Student: The target is a bacterial DUF1653 domain-containing protein.

Target sequence: MNCKRTIMQGQKYRHFKGKEYLVLYIAKHSETLEDLVVYQALYGERGIWVRPLEMFIEQVELEGRLVNRFEEL

Starting nanobody sequence: QVKLEESGGGLVQAGGSLRLSCAASGSTFSKFDVGWFRQAPGKEREFVADIFGIIGSPYYADSVKGRFTIYRDNYKNTVYLQMNSLKPEDTAVYYCNAEDRYTNRDYWGQGTQVTVSS

Tutor: Every structure and binding outcome discussed here is computed rather than measured.

Student: Numbering each chain sequentially, what does R to Y at position 101 of the binder do?

Tutor: R101, in CDR3, sits near the target's R51, another positive charge. Predicted binding is much weaker with tyrosine. The ring only grazes target W49, R51 and M55. New salt bridges appear elsewhere, but binder E44 loses its bridge to target R65, and binder Y59 its hydrogen bond to target G18. Those losses may outweigh any relief from repulsion.

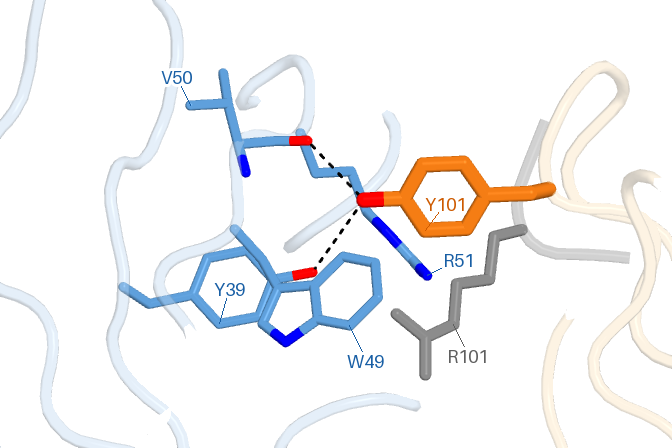
R to Y at position 101, with the old side chain gray, the new one orange, and target Y39, W49, V50 and R51 blue. Throughout, dashed lines are the polar contacts of just the one model drawn; the discussion ignores those that don't recur across predictions.

Student: What about S to R at position 57, N to L at 97, E to P at 99 and D to E at 106?

Tutor: In CDR2, S57 brushes target E45. In CDR3, N97 hydrogen-bonds to target K17, E99 engages target H15, K17 and R69, and D106 pairs with target R69. Computed binding goes down sharply, with no reliable placement of the binder. Removing polar partners of K17 and R69 is a plausible cause, though no substitution is isolated.

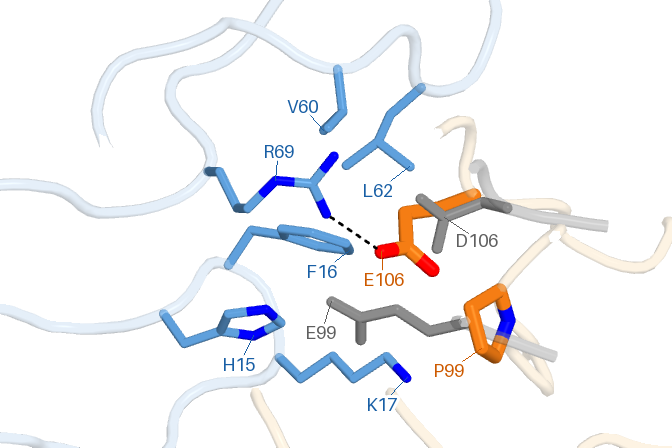
D to E at position 106 and E to P at 99, near target H15, F16, K17 and R69.

Student: And R to W at position 101?

Tutor: This again replaces the arginine near target R51, and it comes out far behind in the prediction. Tryptophan rests against target W49 and R51, but hydrogen bonds disappear from binder Y59 to target G18 and from binder N104 to target R69. Both aromatic replacements may unsettle contacts elsewhere.

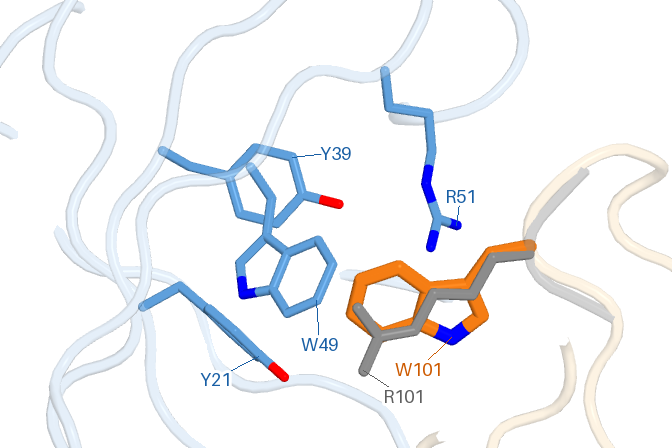
R to W at position 101, with target Y21, Y39, W49 and R51.

Student: What happens with Y to T at position 59?

Tutor: This CDR2 tyrosine hydrogen-bonds to the target's G18 backbone and lies against its K19 and Y43. The substitution is predicted to destabilize the complex greatly. Threonine keeps only the K19 contact, and salt bridges from binder D33 to target K19 and binder E99 to target K17 vanish. It is probably too short to span this patch.

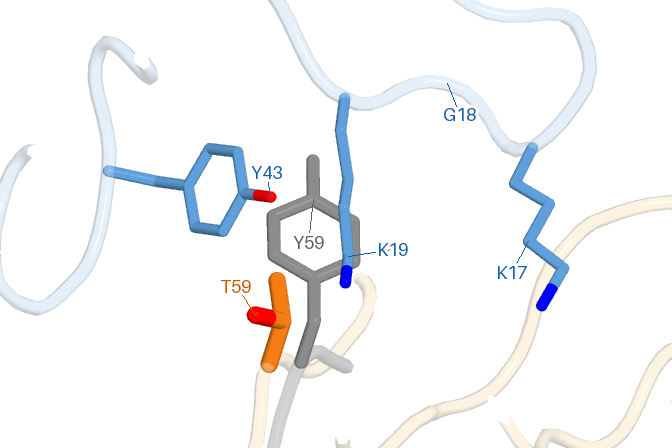
Y to T at position 59, beside target K17, G18, K19 and Y43.

Student: How about N to E at position 97?

Tutor: The asparagine hydrogen-bonds to target K17. With glutamate, computed binding goes up, and this variant becomes the baseline. E97 forms a salt bridge with K17, while binder E99 gains packing against target F16. A carboxylate likely suits the positive lysine better than a neutral amide does.

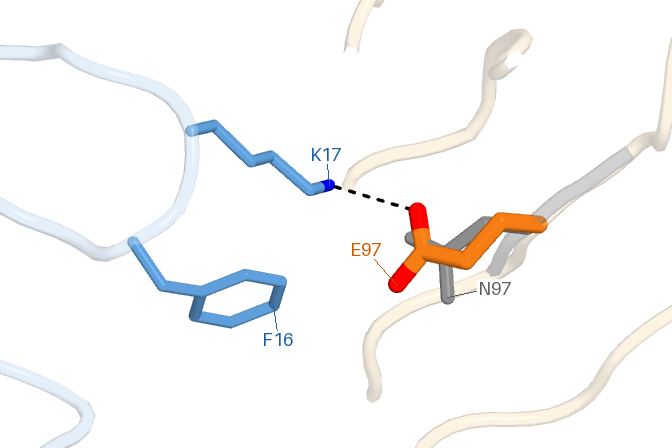
N to E at position 97, with target F16 and K17.

Student: What of K to N at position 31, V to I at 34, S to T at 57 and T to Y at 103?

Tutor: K31 and V34 in CDR1 have no lasting target contact, nor does S57 in this baseline. T103 in CDR3 grazes target M55. Predicted binding is stronger, so all four carry forward. Y103 also only grazes M55 and the others remain unengaged, so the contacts do not explain the gain.

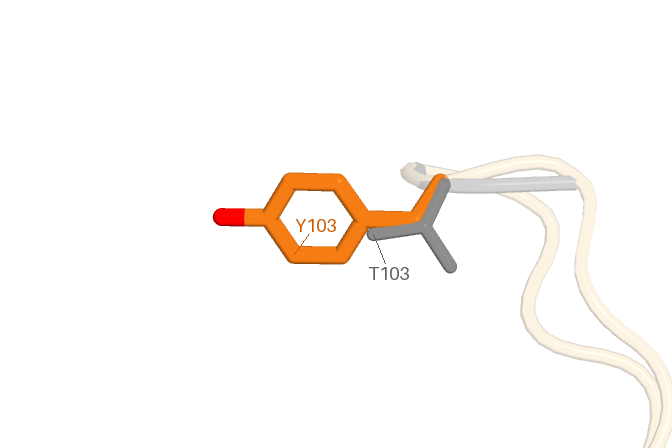
T to Y at position 103, with no target residue near enough to draw.

Student: And D to E at position 50, F to Y at 52, Y to Q at 102 and R to N at 105?

Tutor: In CDR2, D50 bridges target K17 and K19, and F52 leans on target W49. In CDR3, Y102 and R105 skim target M55 and R69, respectively. The variant falls far behind in the prediction, and its docking is uncertain. The larger side chains at 50 and 52 might fit poorly, but the effects cannot be separated.

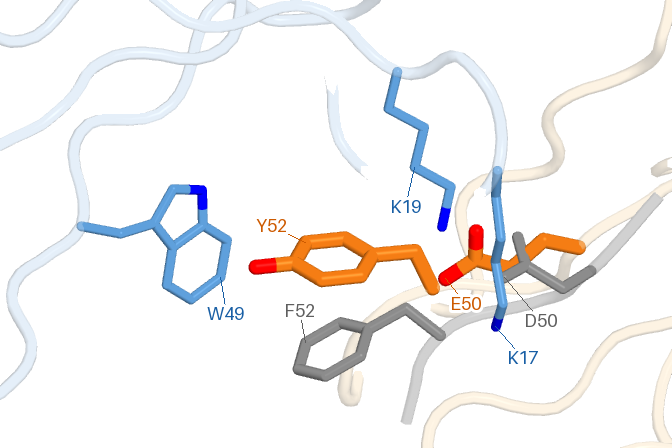
D to E at position 50 and F to Y at 52, overlaid on the earlier pose with target K17, K19 and W49.

Student: What follows from E to D at position 99, R to K at 101, Y to K at 102 and N to S at 104?

Tutor: E99 contacts target H15, F16, K17 and R69. R101 now lies near target K19, and Y102 brushes target M55. N104 hydrogen-bonds to the target's R51, E58, R69 and M55 backbone. Computed binding drops steeply, leaving no dependable arrangement to inspect. Shortening 99 and 104 may put their partners out of reach despite the similar chemistry.

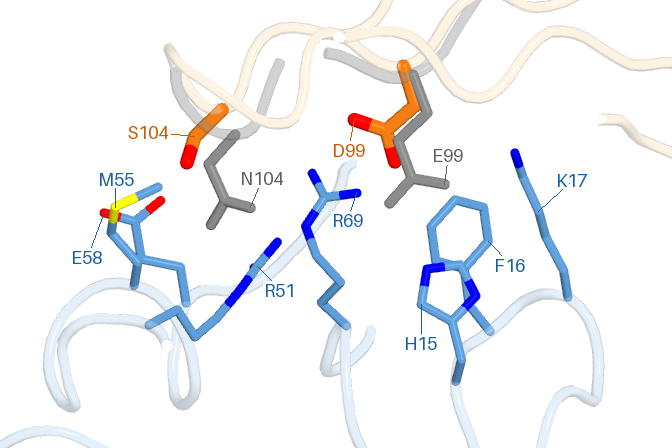
N to S at position 104 and E to D at 99, overlaid on the earlier pose with target H15, K17, R51, M55, E58 and R69.

Student: How about R to Y at position 101, N to Y at 104, R to K at 105 and D to Y at 106?

Tutor: R101 neighbors target K19, N104 holds that hydrogen-bond network, R105 skims target R69, and D106 pairs with R69 while touching target V60. Predicted binding is far weaker, and the binder's position is unresolved. Bulky rings at 104 and 106 probably disrupt the polar contacts around R69, and Y101 is already unfavorable alone.

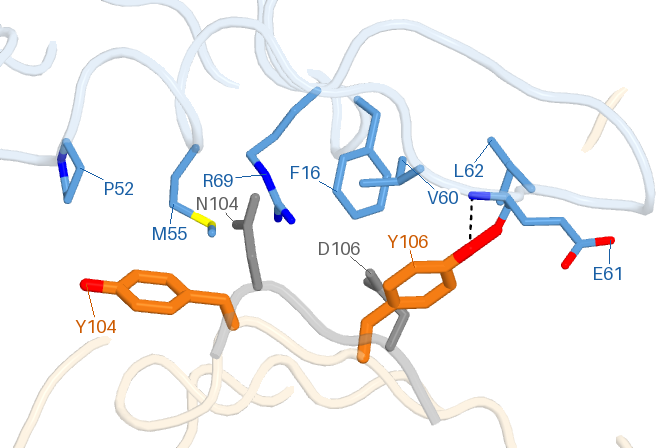
N to Y at position 104 and D to Y at 106, near target M55, V60 and R69.

Student: What about F to Y at position 32, G to M at 53, Y to R at 102 and Y to T at 103?

Tutor: F32 in CDR1 and G53 in CDR2 make no persistent contact, while both tyrosines brush target M55. This combination is predicted to stabilize the complex and becomes the baseline, restoring the original T103. The new residues engage no more than the old. However, binder I55 now packs against target W49, and binder T57 touches and hydrogen-bonds to target E45, although binder D106 leaves target V60. The benefit may be indirect, through a repositioned CDR2.

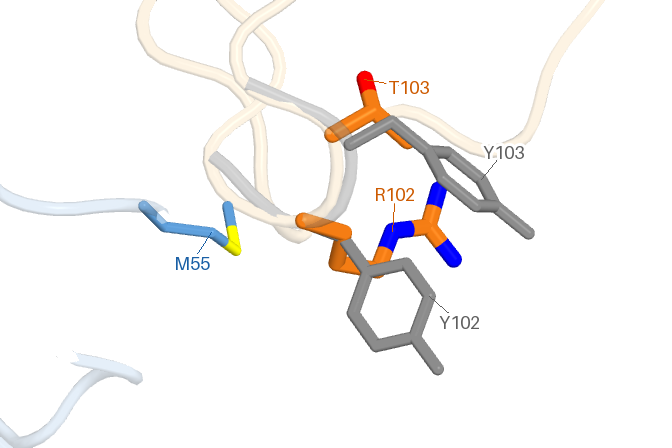
Y to T at position 103 and Y to R at 102, with target M55.

Student: And D to A at position 33, D to E at 50, Y to D at 59 and E to M at 97?

Tutor: D33, D50 and E97 form salt bridges to the target's K17 and K19 pair, and Y59 covers its G18, K19 and Y43. Computed binding goes down a long way. E50 holds K17 but loses K19, A33 disengages, D59 makes only glancing contact, and M97 lies against target F16 instead of pairing with K17. Poorer charge matching and the missing ring probably both contribute.

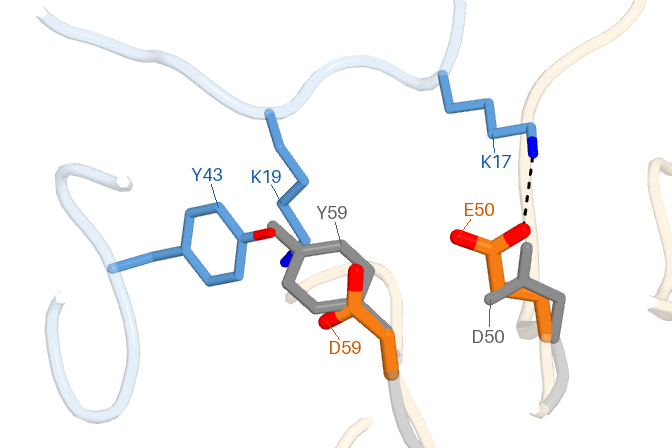
Y to D at position 59 and D to E at 50, with the old binder overlaid on the new pose beside target K17, K19 and Y43.

Student: What happens with N to L at position 31, I to R at 55, T to S at 57 and R to P at 101?

Tutor: N31 has no steady partner, I55 rests on target W49, and T57 meets target Y43 and E45. In this baseline, the R101 backbone hydrogen-bonds to target R51. The variant comes out far behind in the prediction. L31, R55 and S57 are unengaged, and P101 only skims target R51 and M55. Binder F52 also loses target W49, and binder Y59 loses target G18, suggesting a wider loosening of CDR2.

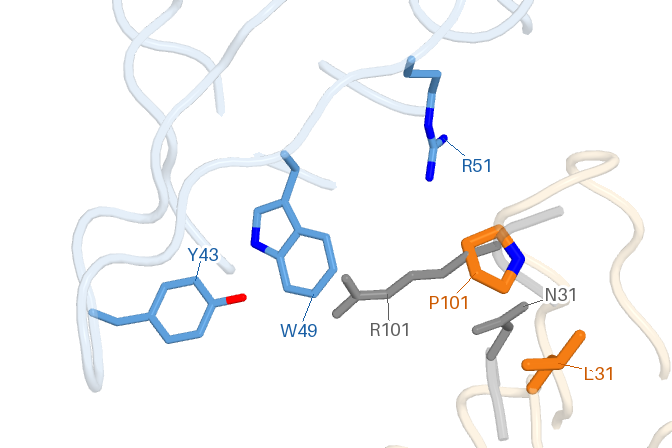
R to P at position 101 and N to L at 31, with target Y43, W49 and R51.

Student: How about T to S at position 28, I to T at 55, E to N at 97 and R to P at 101?

Tutor: T28 in CDR1 lacks a stable contact, while I55, E97 and R101 engage target W49, K17 and R51, respectively. Predicted binding is much weaker. S28 and T55 have no steady partners, N97 scarcely reaches K17, and P101 loses the backbone hydrogen bond. Undoing the favorable glutamate likely costs something, and proline may constrain CDR3 awkwardly.

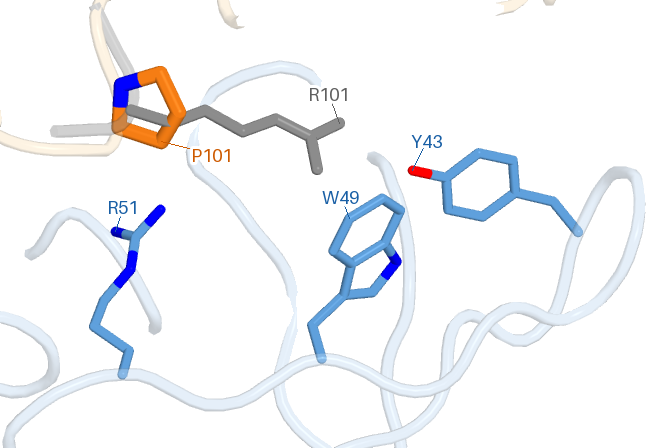
R to P at position 101, beside target Y43, W49 and R51.

Student: And F to E at position 52, I to T at 55, T to S at 57 and R to P at 101?

Tutor: F52 and I55 share target W49, T57 contacts target Y43 and E45, and R101 bonds to target R51. These substitutions are predicted to destabilize the complex severely. E52 and P101 make only faint contact, T55 and S57 disengage, and binder D33 loses target K19. Polar residues probably cover W49 poorly, though the proline confounds that reading.

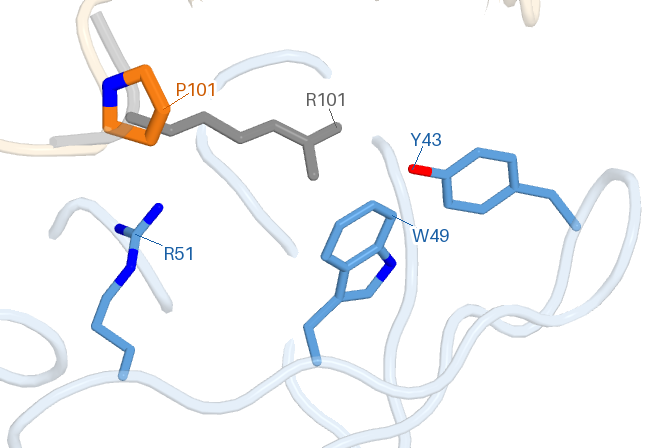
Target Y43, W49 and R51 around R to P at position 101.

Student: What of I to Y at position 55, E to M at 97, E to N at 99 and T to W at 103?

Tutor: I55 touches target W49, both glutamates pair with target K17, E99 also reaches target H15, F16 and R69, and T103 grazes target M55. Computed binding falls sharply, without a trustworthy bound geometry. Removing acids from a basic patch is a likely cause, and the added bulk may contribute.

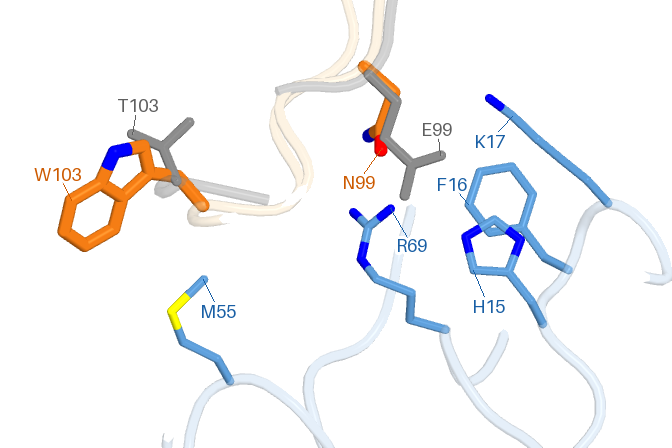
E to N at position 99 and T to W at 103, overlaid on the earlier pose with target H15, F16, K17, M55 and R69.

Student: What does D to T at position 106 do?

Tutor: D106 forms a salt bridge with target R69. Predicted binding is far weaker with threonine, which hardly touches R69. Binder E99 also loses target H15 and F16, and binder R101 loses its backbone bond to target R51. The aspartate therefore seems to help hold much of CDR3 in place.

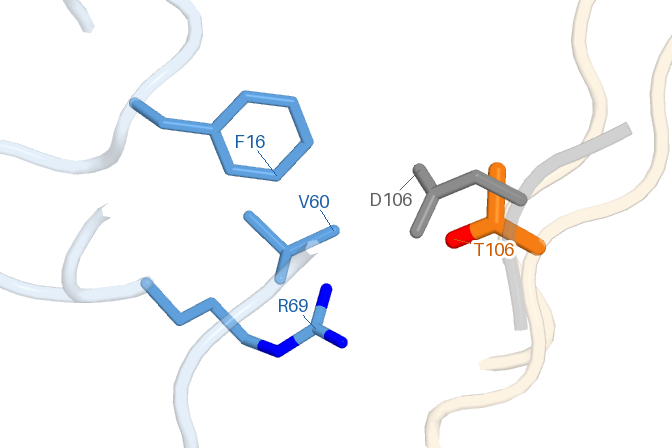
D to T at position 106, with target F16, V60 and R69.

Student: Which design is best overall?

Tutor: It is the baseline carrying K to N at position 31, F to Y at 32, V to I at 34, G to M at 53, S to T at 57, N to E at 97 and Y to R at 102. Its predicted binding is much stronger than the starting design's, and its interface is modelled with confidence.

Final sequence: QVKLEESGGGLVQAGGSLRLSCAASGSTFSNYDIGWFRQAPGKEREFVADIFMIIGTPYYADSVKGRFTIYRDNYKNTVYLQMNSLKPEDTAVYYCEAEDRRTNRDYWGQGTQVTVSS

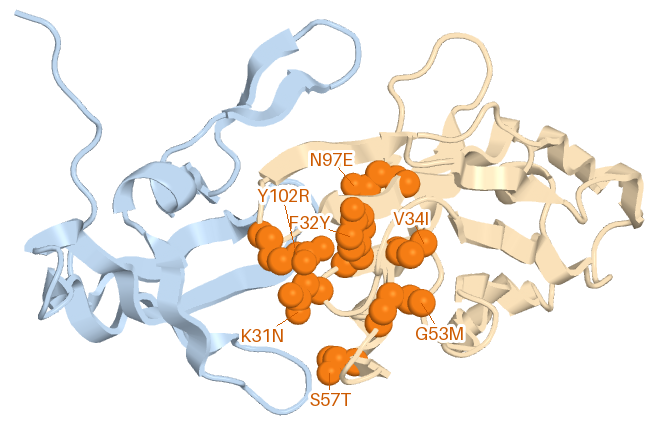
The whole final complex, with the target pale blue, the binder pale orange and side chains that differ from the start as orange spheres.

Student: So what does this target want from a binder?

Tutor: The predictions favor acids at binder positions 33, 50, 97, 99 and 106, facing target K17, K19 and R69. Single substitutions support E97 and D106 most directly, along with the tyrosine at 59.

Combined substitutions suggest keeping hydrophobic F52 and I55 against target W49, T57 beside target E45, and N104 among target R51, M55, E58 and R69. The binder's framework also contacts target F16, K17, L62, E63 and R65 through F37, Q39, E44, R45, F47 and W108, though no variant tests these.

The predictions favor keeping R101 over an aromatic ring and, less certainly, proline. They also argue against neutralizing the acids, shortening Y59 or resizing N104.